# Mutating a helical minibinder against YhfA

The target is YhfA, a protein from Bacteroidota, and the sequence used here may be a single domain of it. Its binding site is mostly helical, mixing hydrophobic side chains with several lysines, an arginine and an aspartate.

Target sequence: MKVELKRVDNAFHFEAVGAAGVPVNIDANPEVGGNNAGARPMEMILMGLGGCSAIDITLILKKQKQEITDFRIHIDGDREANATPAVFTNIRIHYALSGNLDEQKVKRAIDLSMDKYCSVTAILNKTAQISYTFSINAVSVEV

The starting design is a minibinder of 75 residues: SALAEEWVDWARSFVTPVAAVEMLGDLFEDDDDPEEDEELLDYLEEEFAGSEGAEELREAVEEARRRLRRRRARR

Backbone model:
């Protein structure tokens, strides 16, 4: 896997490209001289966690004949207080699915991804506690 | 099939062909379409036959097929 980053201003705005050639924007907070033109690096780690697990879950549910009509993921992470560097210590994920979905099949898909197949989870689990919940049609279900 | 192509893309992009076969095997207890399961195993094996690790893939596919046969026999 290869990625390339290019600085595109005179500050901290970078464009990043991978295999698809579609740019992702990275930038810093204005308080430290950025232009807020992209995601923060630590936000992108959470985005990678959500995206990696979402792809697994989507593929599994399609295999299980479950049709998703909407799929949203909310991720919140706590960083180590007063440390340098400050890594994530706790991450909470909520998988909000819509559709005519079987609760046990949805739970199984999330569990398989998070416990075994999601490489981003496996990386982050070394330094953070990751927990997750899910809802189906806005009804929360215990994980 | 379209599902088989998506499974191949996932195996290339996020995991390995062996891990894709292992995930299919993990789903057999939840599946009600063993013919589709066999088709997916065949497609994965054929698509990656010329790849590095093709022997390991063939072995993983054989193990998954044994799991599928045991699952069907227990019904």
């Amino acid at each position: 896997m290869k990625v390339e980053l290019k600085r595109v201003d005179n500050a901290f705005h970078f464009e990043a490209v991978g295999a698809a050639g579609v740019p992702v924007n990275i930038d810093a907070n204005p308080e430290v001289g950025g232009n807020n033109a992209g995601a923060r690096p630590m936000e992108m780690i959470l985005m990678g966690l959500g995206g990696c697990s979402a792809i697994d879950i989507t593929l599994i549910l399609k295999k299980q004949k479950q049709e998703i009509t909407d799929f949203r993921i909310h991720i919140d992470g706590d960083r180590e207080a007063n440390a340098t560097p400050a890594v994530f210590t706790n991450i909470r994920i909520h998988y909000a699915l819509s559709g005519n979905l079987d609760e046990q099949k949805v739970k199984r898909a999330i569990d398989l991804s998070m416990d075994k197949y999601c490489s981003v989870t496996a990386i982050l689990n070394k330094t953070a506690q990751i927990s997750y919940t899910f809802s189906i049609n806005a009804v929360s279900v215990e994980v | 099939s379209a599902l088989a192509e998506e499974w191949v893309d996932w195996a290339r992009s996020f995991v390995t062909p062996v891990a894709a076969v292992e995930m299919l095997g993990d789903l057999f207890e939840d599946d009600d379409d063993p013919e589709e399961d066999e088709e997916l195993l065949d497609y994965l094996e054929e698509e990656f036959a010329g790849s590095e690790g093709a022997e390991e893939l063939r072995e993983a596919v054989e193990e998954a097929r044994r799991r599928l046969r045991r699952r069907r026999a227990r019904r």

Each candidate mutates the running best, which is initially this design. All structures and outcomes are computed rather than measured, and each effect comes from comparing predicted interfaces.

## Glu22 to Asp and Leu27 to Tyr

Problem: In binder helix 2, Glu22 makes a backbone hydrogen bond with target Tyr117, while Leu27 rests against target Ile60 and Leu112. Do Asp22 and Tyr27 help or harm binding?

Solution: They harm predicted binding badly, and no reliable binding arrangement emerges. Tyrosine may be too bulky for leucine's place, though Asp22 could also contribute.

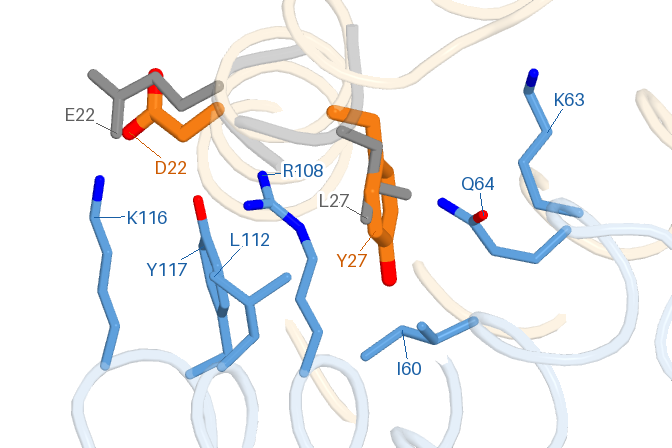
Leu27 to Tyr and Glu22 to Asp, with old side chains gray, new ones orange and target residues, including Ile60, Leu112 and Tyr117, blue. Throughout, dashed lines are the polar contacts of just the one model drawn; the text goes by what most predictions agree on, which may be fewer bonds.

## Leu3 to Ile and Leu40 to Lys

Problem: Leu3 in helix 1 touches target Lys62 and Lys63, and Leu40 in helix 3 also meets Lys63. What's the verdict on Ile3 with Lys40?

Solution: Unfavorable, with weaker predicted binding. The binder's placement is uncertain, but repulsion between its new lysine and target Lys63 is a plausible cause.

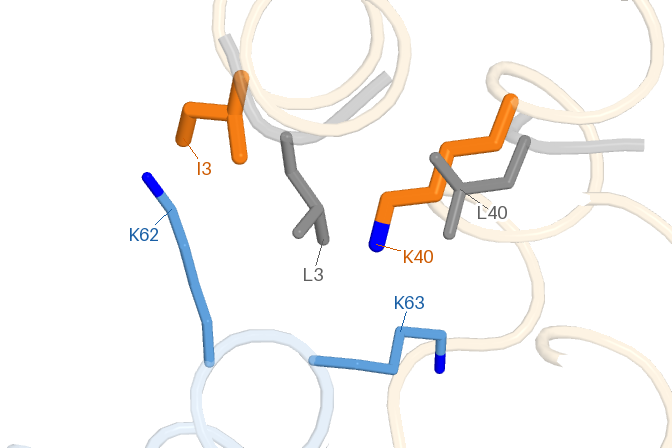
Leu40 to Lys and Leu3 to Ile, with target Lys62 and Lys63.

## Glu22 to Arg and Leu27 to Glu

Problem: This candidate reverses the charge of Glu22, beside target Tyr117, and puts an acid where Leu27 meets target Ile60 and Leu112. Is it an upgrade?

Solution: No, it is a steep predicted downgrade, with no dependable model of the complex. Burying a carboxylate against hydrocarbon is probably costly, although the two mutations are not separated here.

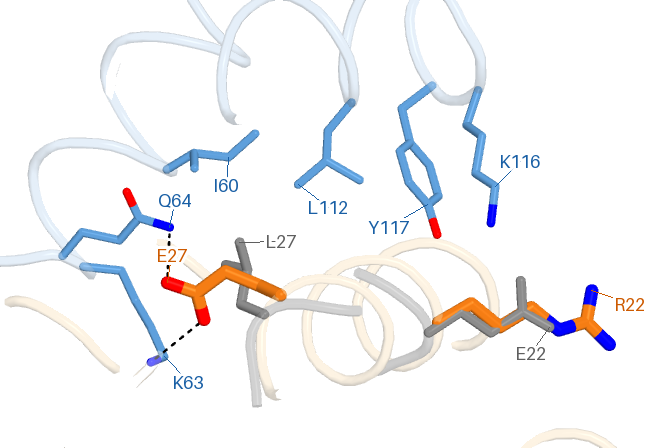
Leu27 to Glu and Glu22 to Arg, with target Ile60, Leu112, Lys116 and Tyr117.

## Trp7 to Phe and Asp31 to Thr

Problem: Trp7 in helix 1 lies against target Leu59 and Lys63, and the binder's loop residue Asp31 forms a salt bridge with that lysine. Should we expect Phe7 and Thr31 to boost binding?

Solution: Yes, a boost is predicted, and both mutations enter the running best. Phe7 keeps the same partners with a smaller ring. Thr31 trades the salt bridge for a hydrogen bond and nestles against target Lys63 and Gln64. A neater fit around Lys63 may explain the gain, but neither mutation can claim it alone.

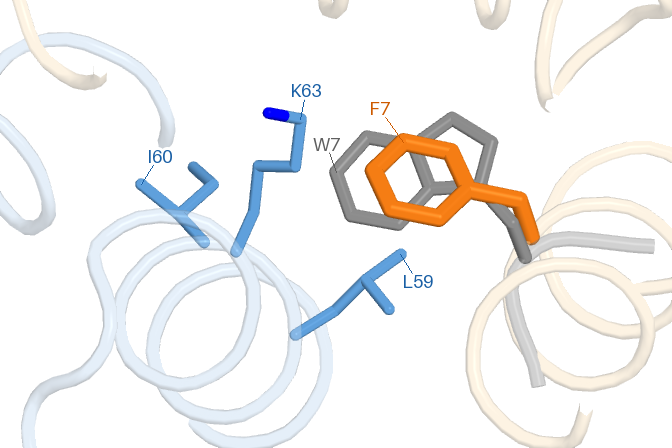
Trp7 to Phe, with target Leu59, Ile60 and Lys63.

## Leu24 to Glu and Glu36 to Tyr

Problem: Leu24 in helix 2 contacts target Lys63, while Glu36 in helix 3 forms salt bridges with target Lys63 and Lys65. Do Glu24 and Tyr36 reduce affinity?

Solution: Yes, predicted affinity drops sharply, and the binder cannot be placed with confidence. Tyrosine lacks the charge for those salt bridges, and glutamate probably substitutes poorly for leucine's hydrophobic surface.

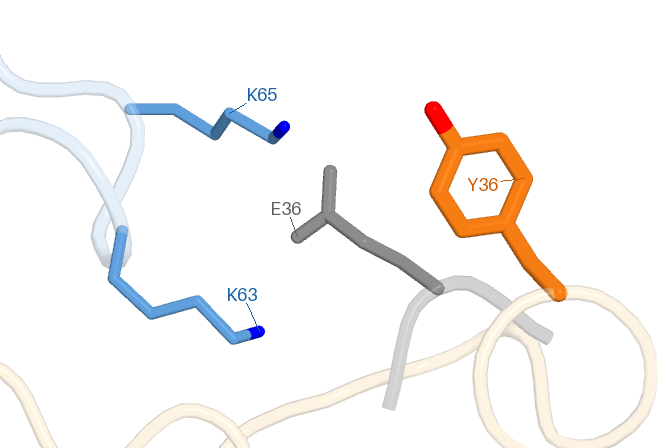
Glu36 to Tyr, with the variant overlaid on the earlier design's pose beside target Lys63 and Lys65.

## Phe7 to Trp, Ala19 to Thr and Leu27 to Ala

Problem: Phe7 contacts target Leu59 and Lys63, Ala19 in helix 2 grazes target Tyr117, and Leu27 meets target Ile60, Lys63 and Leu112. Will a variant with Trp7, Thr19 and Ala27 bind worse?

Solution: Yes, far worse in the prediction, which yields no trustworthy contacts. Alanine may leave a gap where leucine sits, though the other two mutations may share the blame.

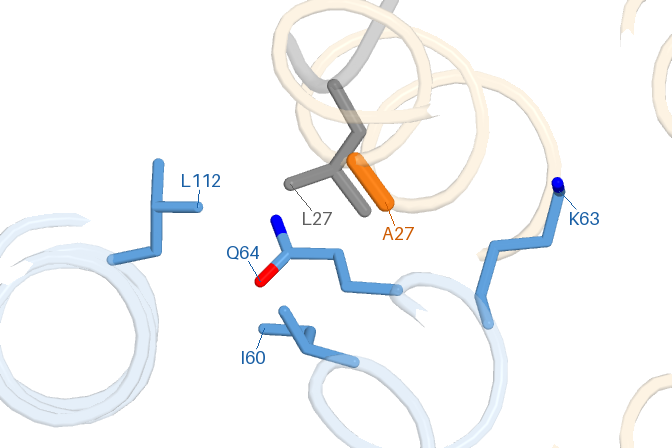
Leu27 to Ala, with target Ile60, Lys63, Gln64 and Leu112.

## Glu22 to Trp and Leu40 to Gly

Problem: Glu22 has its backbone hydrogen bond with target Tyr117, and Leu40 leans on target Lys63. Do Trp22 and Gly40 help or harm?

Solution: They do great harm to modeled binding. Trp22 keeps the backbone bond, but Gly40 makes no lasting contact. Binder Leu3 also loses target Lys62, and binder Trp10 loses its packing and hydrogen bond with target Asp56. Glycine may loosen helix 3, or the bulky tryptophan may shift the binder.

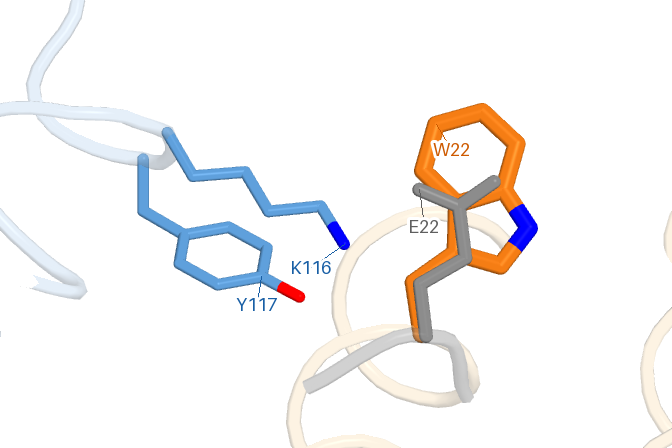
Glu22 to Trp, with target Lys116 and Tyr117.

## Asp30 to Phe

Problem: Asp30, at the end of helix 2, forms a salt bridge with target Arg108. What's the verdict on phenylalanine here?

Solution: Unfavorable: predicted binding weakens. The ring lies against Arg108 but cannot pair with its charge. As a lone mutation, it suggests that the salt bridge is worth more than aromatic packing here.

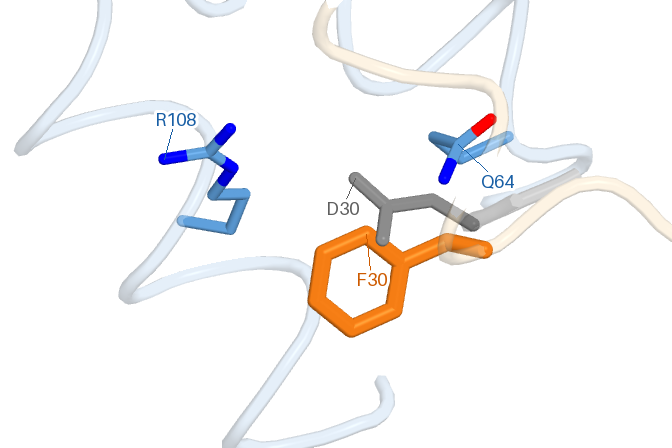
Asp30 to Phe, with target Gln64 and Arg108.

## Leu27 to Phe

Problem: Leu27 sits among target Ile60, Lys63 and Leu112. Is phenylalanine, larger but still hydrophobic, an upgrade?

Solution: No, it is a large predicted downgrade, leaving no convincing bound arrangement. With nothing else changed, the likely issue is shape: a broad, rigid ring may not fit a space that accepts branched leucine.

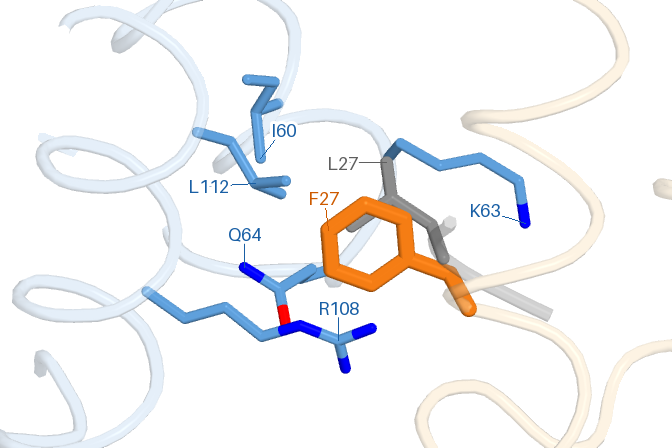
Leu27 to Phe, with target Ile60, Lys63 and Leu112.

## Ser13 to Gly and Asp26 to Asn

Problem: Ser13 in helix 1 only brushes target Met1. Asp26 in helix 2 touches target Leu112 and makes a salt bridge with target Lys116, a hydrogen bond with Tyr117 and a backbone hydrogen bond with Arg108. Should we expect a boost from Gly13 and Asn26?

Solution: No, expect a steep decline. Gly13 has no stable contact, and Asn26 keeps everything but the salt bridge. Target Tyr117 gains contact with binder Val15 but loses its bond with binder Glu22. The missing charge is a likely cause, though glycine may also destabilize helix 1.

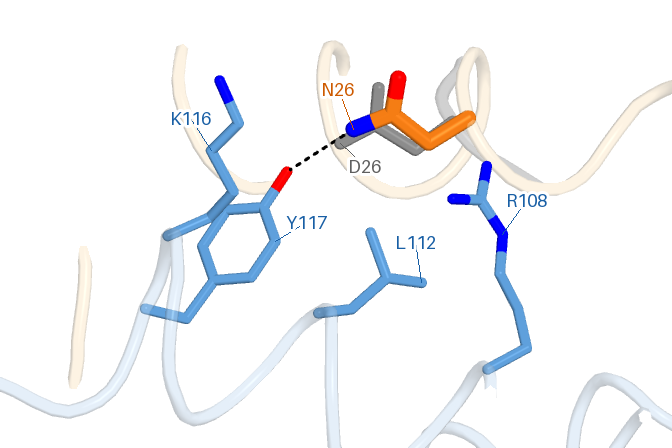
Asp26 to Asn, with target Arg108, Leu112, Lys116 and Tyr117.

## Trp10 to Tyr

Problem: Trp10 in helix 1 touches target Asp56, Leu59 and Tyr117, and hydrogen bonds with Asp56. Does tyrosine reduce affinity?

Solution: No, predicted affinity rises, and Tyr10 joins Phe7 and Thr31 in the running best. It preserves the Asp56 and Leu59 contacts, hydrogen bond included, and reaches target Ile55 in place of Tyr117. The slimmer ring may fit this target helix better while still offering the aspartate a donor.

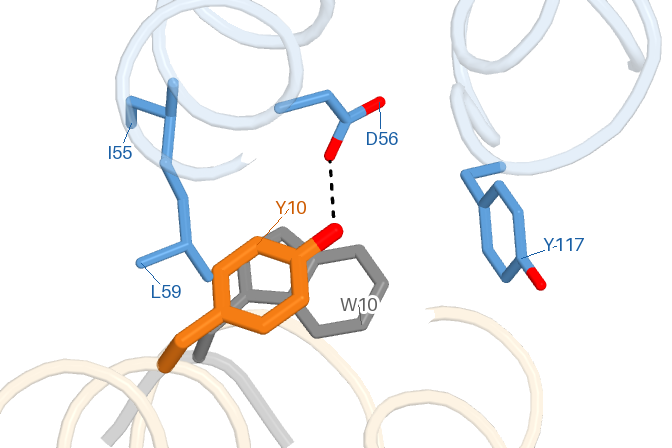
Trp10 to Tyr, with target Ile55, Asp56, Leu59 and Tyr117.

## Glu22 to Arg and Asp30 to Phe

Problem: Glu22 makes a backbone bond with target Tyr117, while Asp30 both packs and pairs charges with target Arg108. Will the variant with Arg22 and Phe30 bind worse?

Solution: Yes, it is predicted to. Arg22 retains the backbone bond and Phe30 the packing, but the salt bridge disappears. This echoes the result for Phe30 alone, leaving the arginine's own effect unclear.

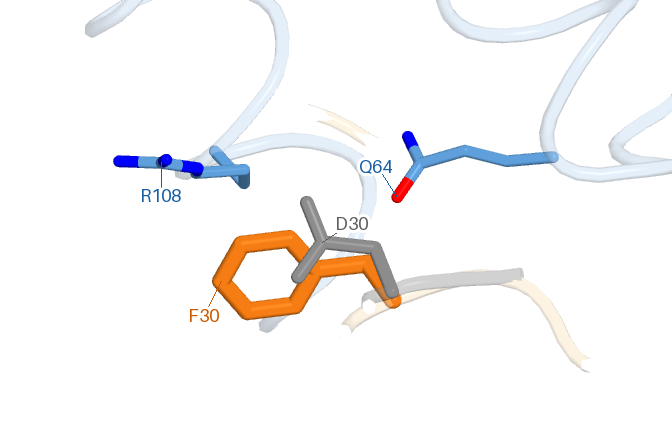
Asp30 to Phe, with target Gln64 and Arg108.

## Leu3 to Met and Glu36 to Leu

Problem: Leu3 rests on target Lys62 and Lys63, and Glu36 pairs with the charges of target Lys63 and Lys65. Do Met3 and Leu36 help or harm?

Solution: They harm predicted binding. Met3 keeps both partners, whereas Leu36 merely lies against Lys63. The lost salt bridges are therefore the likelier explanation.

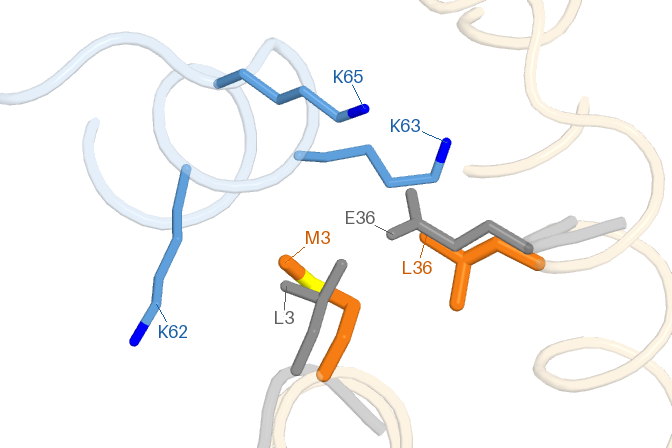
Leu3 to Met and Glu36 to Leu, with target Lys62, Lys63 and Lys65.

## Glu6 to Ile, Phe7 to Leu and Met23 to Phe

Problem: In helix 1, Glu6 forms a salt bridge with target Lys62, and Phe7 meets target Leu59 and Lys63. Met23 in helix 2 contacts target Ile60 and Tyr117, with a backbone bond to the latter. What's the verdict on Ile6, Leu7 and Phe23?

Solution: Strongly unfavorable, with much weaker computed binding. Ile6 and Phe23 both add contact with Leu59, but the Lys62 salt bridge goes and Leu7 misses Lys63. Binder Tyr10 and Leu27 lose packing against target Asp56 and Leu112 respectively, and binder Thr31 loses its hydrogen bond. The interface seems to shift, at a cost that a new salt bridge from binder Asp32 to target Lys105 does not repay.

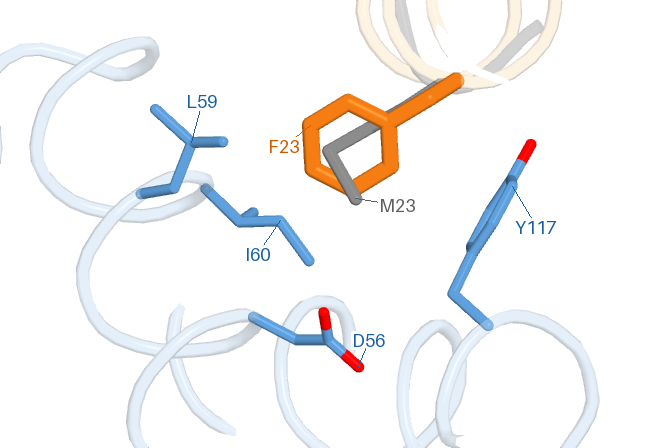
Met23 to Phe, with target Asp56, Leu59, Ile60 and Tyr117.

## Leu3 to Ala and Ala19 to Ile

Problem: Leu3 contacts target Lys62 and Lys63, while Ala19 hardly reaches target Tyr117. Is shrinking the first to alanine and enlarging the second to isoleucine an upgrade?

Solution: No, it is a major predicted downgrade. Ile19 does settle against Tyr117, but Ala3 loses its hold on the target, and binder Tyr10 stops packing against target Asp56. Those losses may outweigh the gain, or isoleucine may itself crowd the interface.

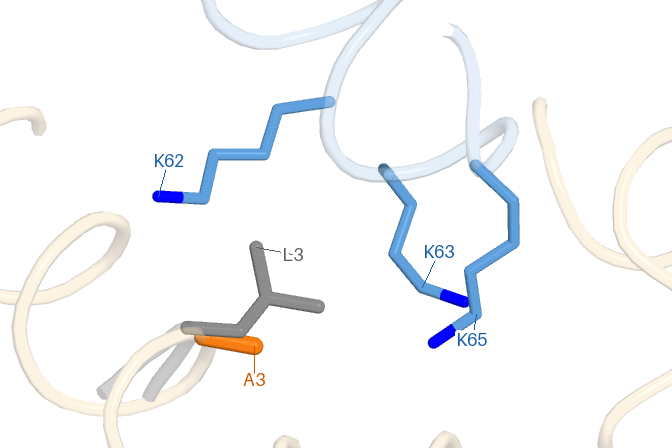
Leu3 to Ala, with target Lys62, Lys63 and Lys65.

## Ala2 to Glu, Phe14 to Ser and Pro34 to Asp

Problem: Ala2 in helix 1 and Pro34 in helix 3 have no consistent target partner, while Phe14 in helix 1 lies against target Cys52 and Ile55. Should we expect Glu2, Ser14 and Asp34 to boost binding?

Solution: Yes, a boost is predicted, and all three enter the running best. Glu2 forms a salt bridge with target Lys62, Ser14 just skims Ile55, and Asp34 remains without a partner.

Binder Ala19 now rests on target Tyr117, and contact with target Gln64 passes from binder Thr31 to Leu27. Target Lys63 loses its contact with binder Leu3 and its hydrogen bond with Thr31. Extra negative charge plausibly suits this lysine-rich site, but the individual contributions are unresolved.

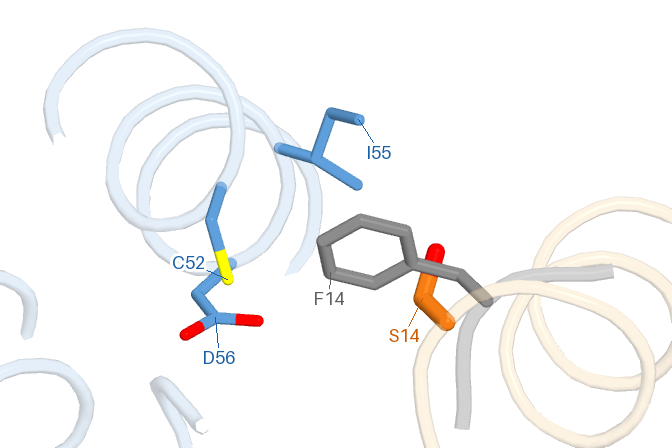
Phe14 to Ser, with target Cys52, Ile55 and Asp56.

## Ala19 to Val and Met23 to Tyr

Problem: Ala19 and Met23 both touch target Tyr117, and Met23 also meets target Ile60. Do the larger Val19 and Tyr23 reduce affinity?

Solution: Yes, predicted affinity falls a long way. Both keep their contacts, and Tyr23 adds target Asp56 and Leu112. Target Lys63 regains binder Leu3 but loses binder Thr31, and a salt bridge between binder Glu22 and target Lys116 breaks. The added bulk may push helix 2 out of position.

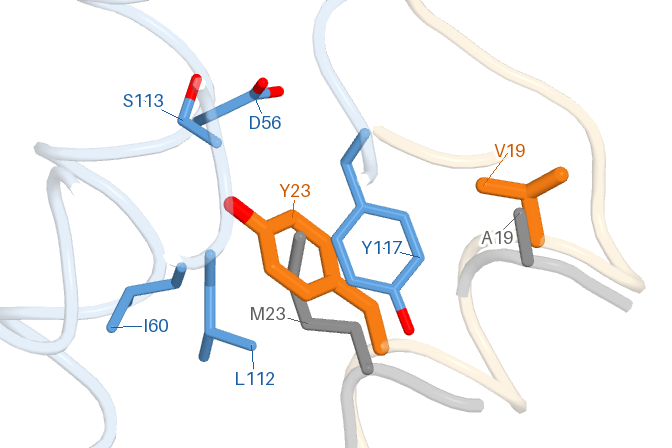
Met23 to Tyr and Ala19 to Val, with target Asp56, Ile60, Leu112 and Tyr117.

## The final design

The overall best combines Ala2 to Glu, Trp7 to Phe, Trp10 to Tyr, Phe14 to Ser, Asp31 to Thr and Pro34 to Asp. Its interface is modeled with confidence, and its predicted binding is far better than the starting design's.

Final sequence: SELAEEFVDYARSSVTPVAAVEMLGDLFEDTDDDEEDEELLDYLEEEFAGSEGAEELREAVEEARRRLRRRRARR

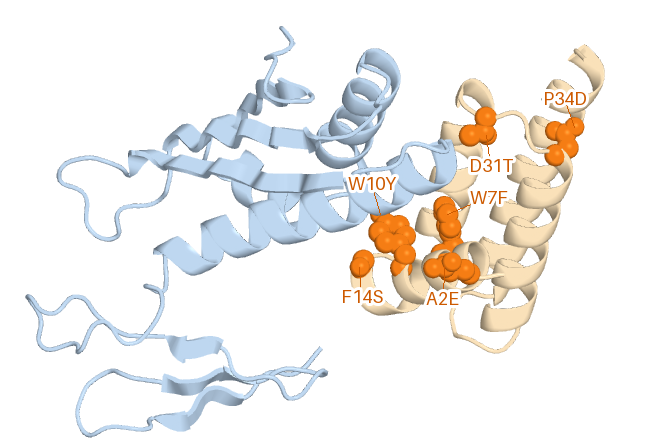
The whole final complex, with the target pale blue, the binder pale orange and side chains that differ from the start as orange spheres.

## What YhfA wants from a binder

The predictions favor a closely fitted hydrophobic center, with binder Phe7, Tyr10, Met23 and Leu27 covering target Ile55, Leu59, Ile60, Leu112 and Tyr117. Single mutations support leucine over phenylalanine at position 27, and tyrosine over tryptophan at position 10, where it hydrogen bonds with target Asp56. Less directly, the results favor small alanine at 19 and leucines at 3, 24 and 40, lying against the target's lysines.

Around that center, they favor acids: binder Glu2 and Glu6 for target Lys62, Glu36 and Asp37 for target Lys63, Glu36 again for target Lys65, Glu22 and Asp26 for target Lys116, and Asp30 for target Arg108. Only Asp30 is tested alone, and neutral Thr31 shows that not every salt bridge needs keeping.

The predictions argue against replacing Leu27, removing the charge at 26, 30 or 36, enlarging 19 or 23, and putting glycine in the helices, though most of that evidence comes from combined mutations. A side chain that touches more of this target does not necessarily fit it better.